Minibinder mutations against a bacterial deaminase-reductase domain protein

The target was an Actinomycetota protein containing a bacterial bifunctional deaminase-reductase C-terminal domain. The site comprised a helical face bearing P37, R40, R41, F43, H44, R47 and S48, flanked on one side by M32, P33 and S35 and on the other by the stretch from E63 to V70.

Target sequence: MSSADRGPQSARVIANMVISPNGATILGESSMPLSSPADRRRFHEIRSLARAIAIGGSTFRSEPYTDLPVPVYVASRKLPQQPGVNIYDESPSTLVERALREVGSPVLVEGGVEFVKPLLEKEIINRFFLTRSAIQGDAGFVEIDRCLTNYICVTSEIVDEDRFEIWEPREQI

Starting binder, 70 residues: MSKSEEELVREIAEELKREAEKAEEAGERWKRAYIRYMIRILEKYEDLPPESLRKARENGAALLRDLRAR

In silico complex, binder last:
């Protein structure tokens, strides 16, 4: 067999985030203005790995998540049920476990900060793709390095003005 | 003359729609989703702050160049 089984045991939960030097994950109304064209390409390459996408309600409202070729799971108490979207009043970890059970791995976690932060703290995210943008944001602040204390940066690359990083749990060796 | 960011955005969105059709015909579902994501951002230009609109245009133009450079 190839050296790596791409199934559930290799990378169950992956995540993707762009962050400003000041810790913001939003500029204006979404994270999109923080992304360069290179980051947008990387973002969509990461998405192509996913069997399902899991996000918080505010991210679902601020960015387009319809018409994706995989199921989308949304943690929200307020959003009405909608065709093509799996909306649940559940914690981030419960929602991710539901997606893993119902669709399989990997599940890609995309923002927002309040959705991602508990998943990092519980080390549920097995591979965290972080873009450090040169652009200053204005909202959605997170002290990401504190969230990553149990993680190790396994890859770091500078492309134009961005730094692309991959982080994995220290004990995932 | 210097037709607006809005005019440029609309032109890019129309070009990307043609590229999305090509991706659909080729069965390239993630490529199509990537293109359609950008189209949706560009089509909501009236709802975007100026910095977001400019960035969306730049990203859309870069995507269009990448799709056509092959």

All structures and binding changes here were predicted by a computational model, and none was measured.

At the start, the binder's second helix laid W30 against target R47, S48, P69 and V70, with Y34 and Y37 near target R40. Its third helix ran past target P33 and P37, and binder D66 paired with target R41. Each design mutated the best binder so far, the incumbent, and was compared with it.

1. Variant Y37H with R40K had a predicted affinity similar to the incumbent's. In helix 2, Y37 had packed on target R40 and P64 and hydrogen-bonded to E63; histidine lay against M32 instead. Binder K40 only grazed P64, and binder R36 lost its salt bridge to target D67. These contacts seemed dispensable here, but the starting binder stayed.

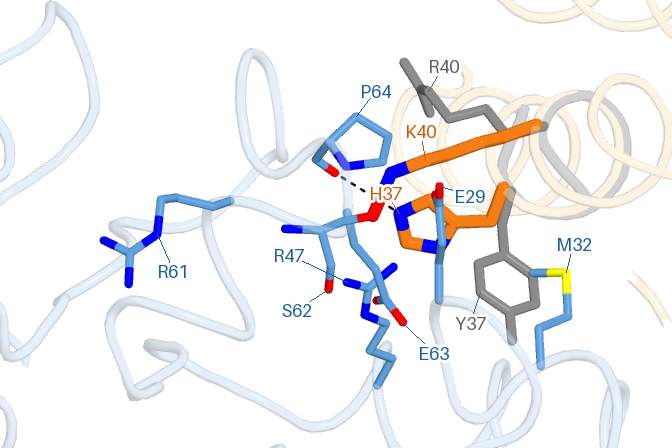
Binder Y37H and R40K near target M32, E63 and P64, with old side chains gray, new ones orange and target residues blue. Only one of the repeated predictions is pictured each time, with dashes for its possible hydrogen bonds; the text goes by what most predictions agree on, which may be fewer bonds.

2. Y34V with R40N lowered predicted affinity. Binder Y34 had rested on target R40 and H44, and binder R40 on P64. Shortening both plausibly removed packing, but the variant could not be placed reliably enough to check.

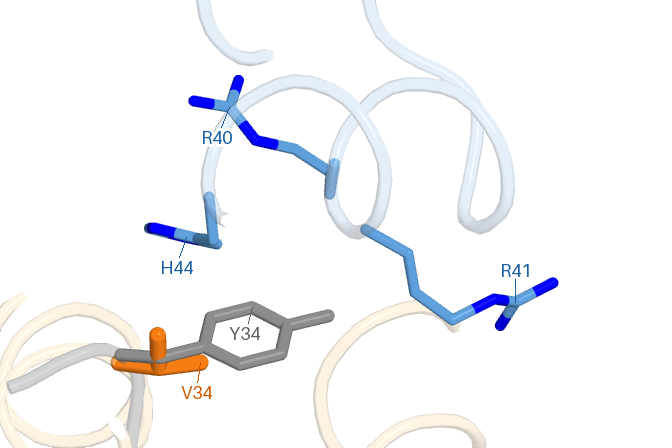
Binder Y34V beside target R40, R41 and H44.

3. With Y34K and N59L, the binder was expected to bind less avidly. Lysine would put a positive charge beside target R40, while leucine in helix 3 could not keep N59's hydrogen bond to the target S35 backbone. The pose was uncertain, and either mutation could have been responsible.

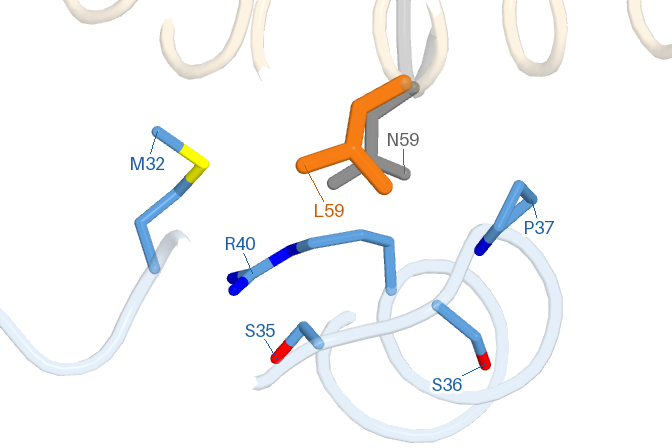
Binder N59L, overlaid on the earlier pose, near target S35, P37 and R40.

4. With R29K and Y34K, predicted binding weakened, again without a trustworthy pose. Binder R29 had packed on target P69 and hydrogen-bonded to its backbone. Y34K, shared with the previous design, was the likelier culprit, since it traded a ring for a cation beside target arginines.

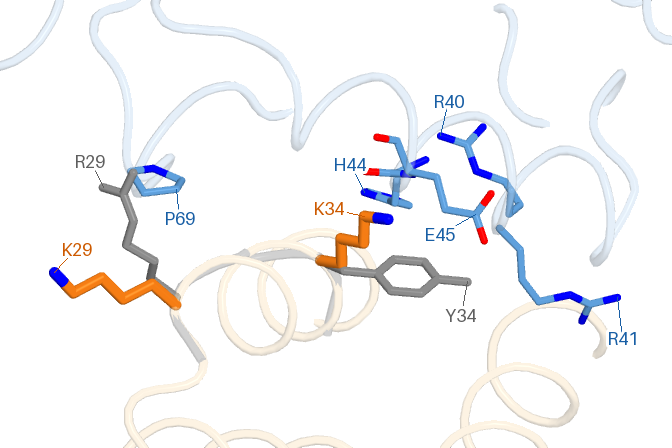
Binder R29K and Y34K, overlaid on the earlier pose, near target R40, H44 and P69.

5. What W30R and Y34F did to modelled binding was weaken it. No dependable pose emerged. Phenylalanine kept the ring at 34, so I suspect W30R, which replaced a broad packing surface with a positive charge next to target R47, though the pair was never separated.

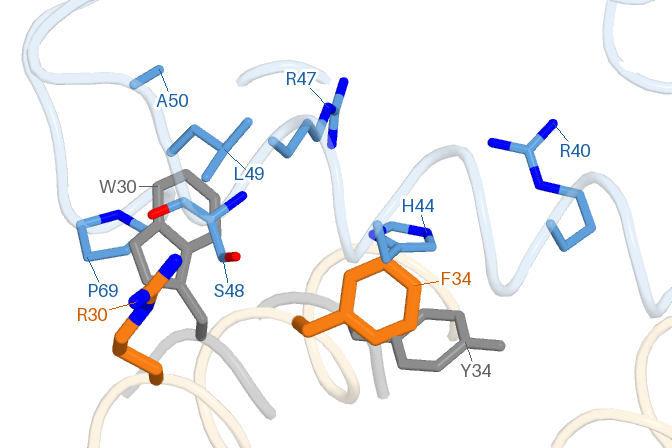
Binder W30R and Y34F, overlaid on the earlier pose, near target H44, R47 and P69.

6. Variant R29K with P49G was predicted to bind about as well as the incumbent, which stayed. Binder K29 still packed on target P69 without the hydrogen bond, and loop position 49 had no stable contact either way. This tolerance of R29K pointed further toward Y34K as the trouble in design 4.

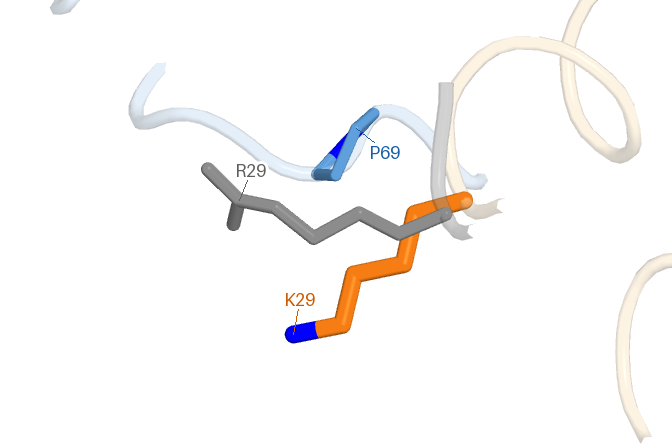
Binder R29K beside target P69.

7. K55L and E58L left predicted affinity essentially unchanged and were not kept. These helix 3 positions only brushed the target around P33 and P37, before and after. The leucines apparently sat too peripherally to bury much surface.

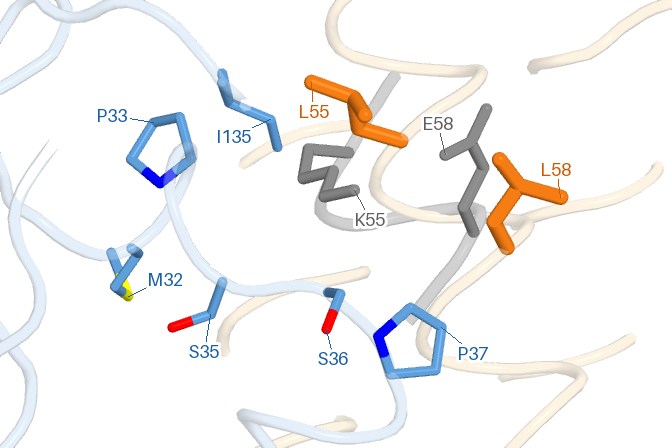
Binder K55L and E58L near target P33, S35, P37 and I135.

8. With M38E and S52L, the binder was expected to bind far more avidly, and this became the incumbent. In helix 2, M38 had made no lasting contact, whereas E38 packed on target R40 and formed a salt bridge with it. L52 lost the serine's contact with target P33. The pose also shifted, bringing binder I41 onto target R40 and costing the hydrogen bonds from binder Y37 and N59. The new charge pair was the most plausible cause, although it was not isolated.

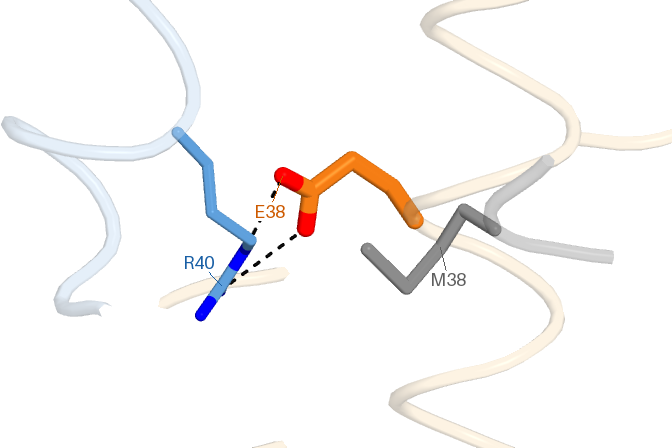
Binder M38E beside target R40.

9. With Y34L and R36N, computed binding weakened. Binder Y34 had by now covered target R41 and H44, but leucine reached only H44. Binder N36 offered target D67 a hydrogen bond in place of arginine's packing and salt bridge. Either loss could have mattered.

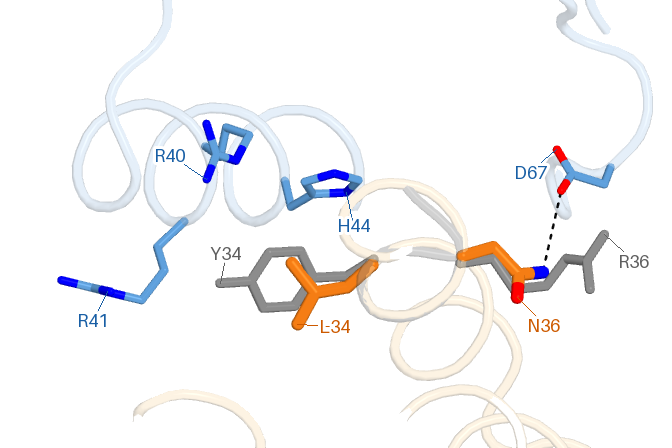
Binder Y34L and R36N near target R41, H44 and D67.

10. Y37E with E38M weakened predicted binding. Binder Y37 had spanned target M32, R40, F43, H44 and P64. Glutamate there formed salt bridges with target R40 and R47 but sat close to the like-charged E63, and the restored M38 hardly reached R40. Moving the acid along by one residue apparently could not repay the loss of the ring and the original pairing.

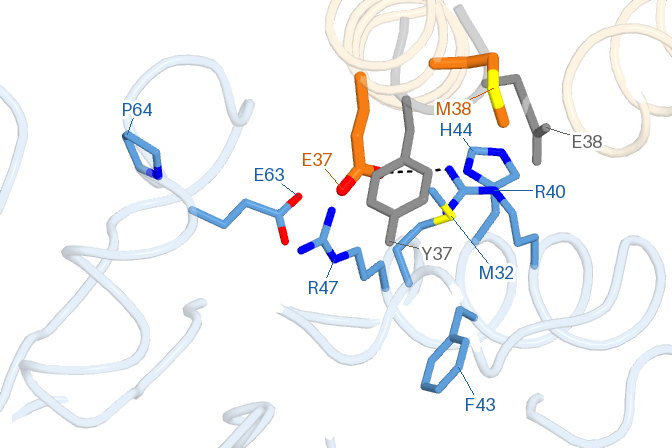
Binder Y37E and E38M near target R40, F43, R47 and E63.

11. Variant Y37K with R40M had lower predicted affinity. Of the tyrosine's broad footprint, binder K37 kept only target M32, and binder M40 kept M32 but lost P64. With design 10, this suggested that position 37 preferred a ring to a charge of either sign.

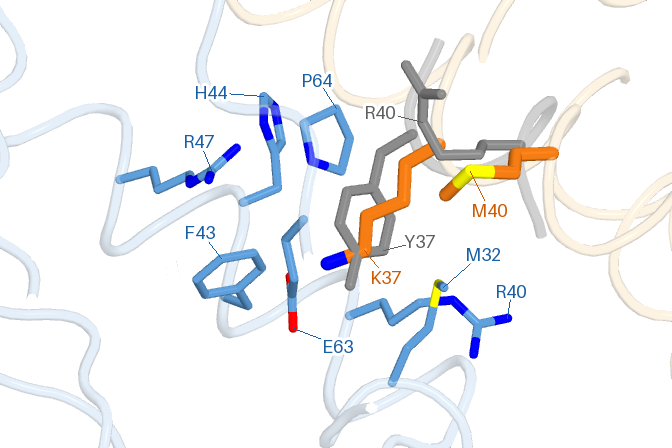
Binder Y37K and R40M near target M32, F43, H44 and P64.

12. R32N and R36H lowered predicted affinity sharply, leaving no reliable pose. Both helix 2 arginines had formed salt bridges with target D67. Shorter, largely neutral side chains presumably left that acid without a charged partner.

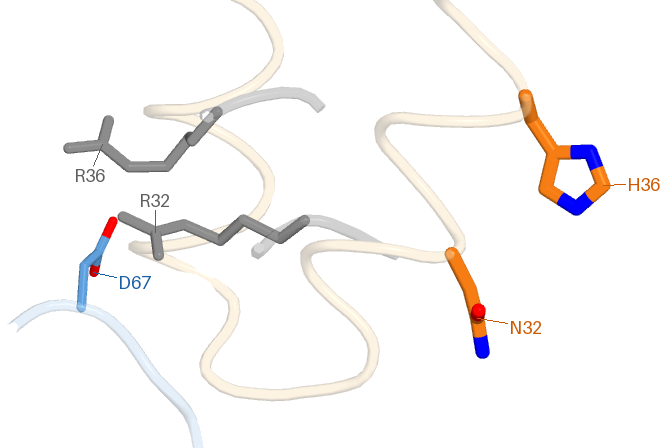
Binder R32N and R36H, overlaid on the earlier pose, near target D67.

13. With I41N and L48M, the binder was expected to bind more avidly, and it became the incumbent. Binder N41 kept isoleucine's contact with target M32 but not R40, and loop position 48 stayed out of steady contact. Elsewhere, binder Y34 returned to target R40, A62 to P37, and N59 to the S35 backbone. Neither mutation's own contacts explained the gain; the helices may have seated better.

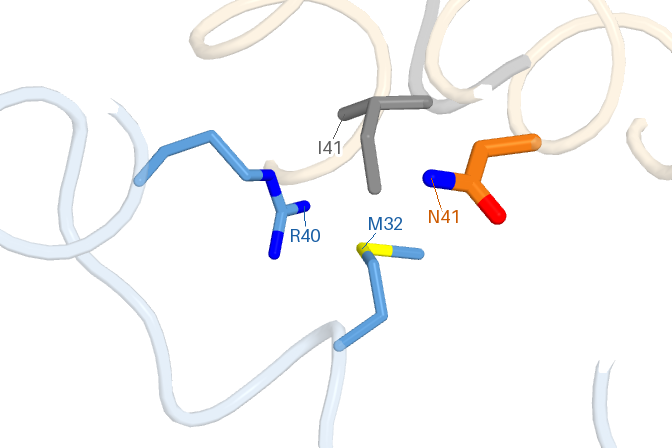
Binder I41N near target M32 and R40.

14. With R29D and A33F, modelled binding weakened greatly, and the pose was unresolved. Aspartate could not donate binder R29's hydrogen bond to the target P69 backbone, and lacked the long chain that lysine had preserved. Binder A33 had just skimmed target L68 and P69, so phenylalanine may also have crowded that loop.

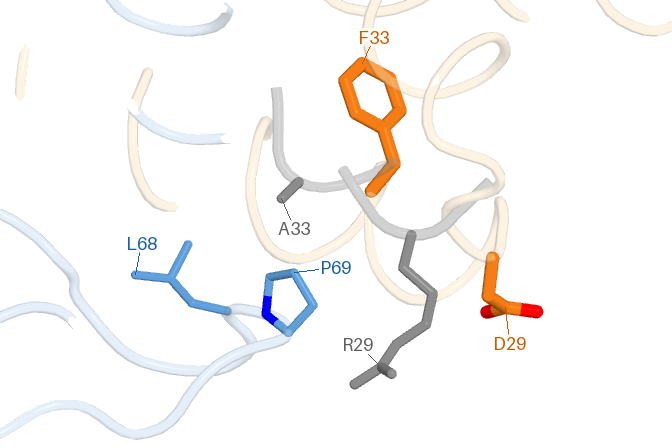
Binder R29D and A33F, overlaid on the earlier pose, near target L68 and P69.

15. What E51Q and N59L did to predicted binding was strengthen it, and both were kept. Position 51 made no consistent contact. Binder L59 gave up the hydrogen bond to target S35 but nestled against M32, S35, S36, P37 and R40, probably the better use of this spot. Its earlier showing in design 3 may have reflected Y34K, or the different background.

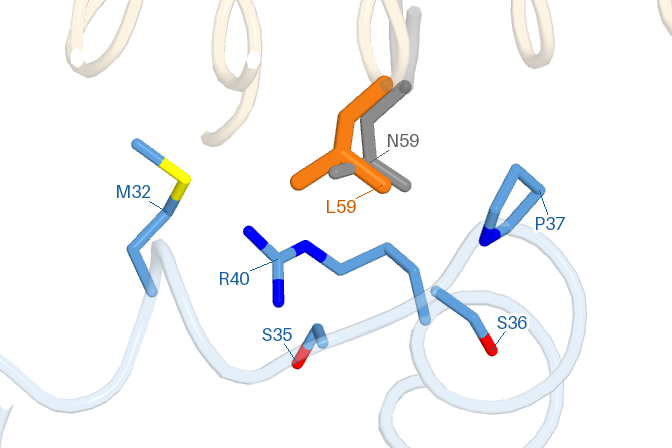
Binder N59L among target M32, S35, S36, P37 and R40.

16. Variant L42Y with D66E had far lower predicted affinity. Binder E66 kept the salt bridge to target R41 and added packing, while position 42 stayed off the interface, so local contacts did not explain the drop. Binder Y37 and E38 lost packing on target R40, and E58 on P37, perhaps because a larger side chain displaced the helices.

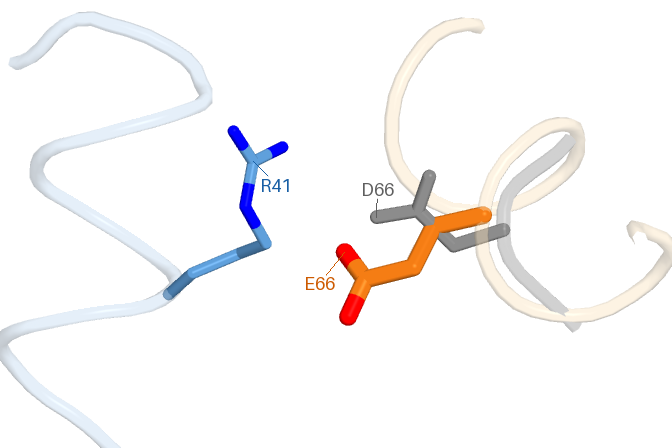
Binder D66E beside target R41.

17. Y37W and P50A kept predicted affinity about level, so the incumbent stayed. Binder W37 retained target F43 and H44 and reached R47, E63, P64 and Y65, while position 50 made no steady contact. Binder Y45 gained backbone hydrogen bonds to target L27 and E29, but positions 34, 37 and 38 all lost packing on target R40, which may have cancelled the gains.

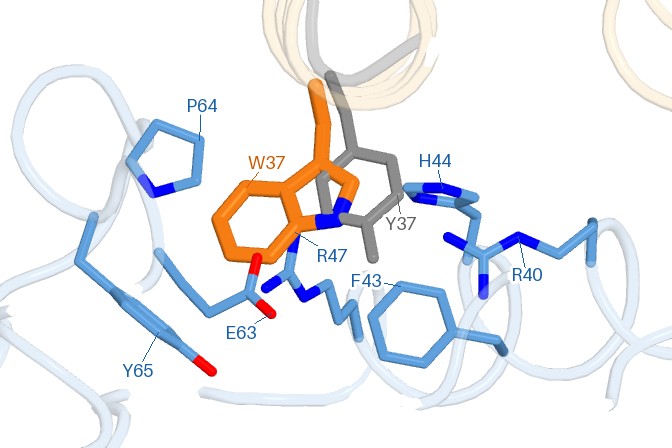
Binder Y37W near target R40, F43, H44, R47 and P64.

The best binder was design 15, carrying M38E, I41N, L48M, E51Q, S52L and N59L. It was predicted to bind far better than the start, through a confidently modelled interface in which binder L52 now packed on target L27 and P33.

Final sequence: MSKSEEELVREIAEELKREAEKAEEAGERWKRAYIRYEIRNLEKYEDMPPQLLRKARELGAALLRDLRAR

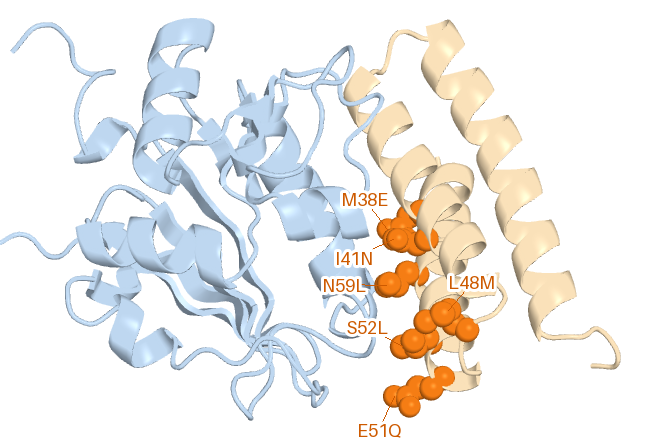
The final complex, with the target pale blue, the binder pale orange and side chains that differ from the start as orange spheres.

Since mutations came in pairs, individual preferences remain inferences. The predictions favored acids facing the target's arginines, with binder E38 at R40 and D66 at R41, and binder arginines at 32 and 36 toward D67. They favored aromatic packing from W30 near target R47 and P69, Y34 at H44, and tyrosine or tryptophan at 37 over F43. Position 29 suited a long basic side chain against target P69, and position 59 a leucine between target M32 and P37. They disfavored smaller or charged replacements for W30 and Y34, a charge at 37, and the paired changes that put aspartate at 29 with bulk at 33, or enlarged 42 and 66 together.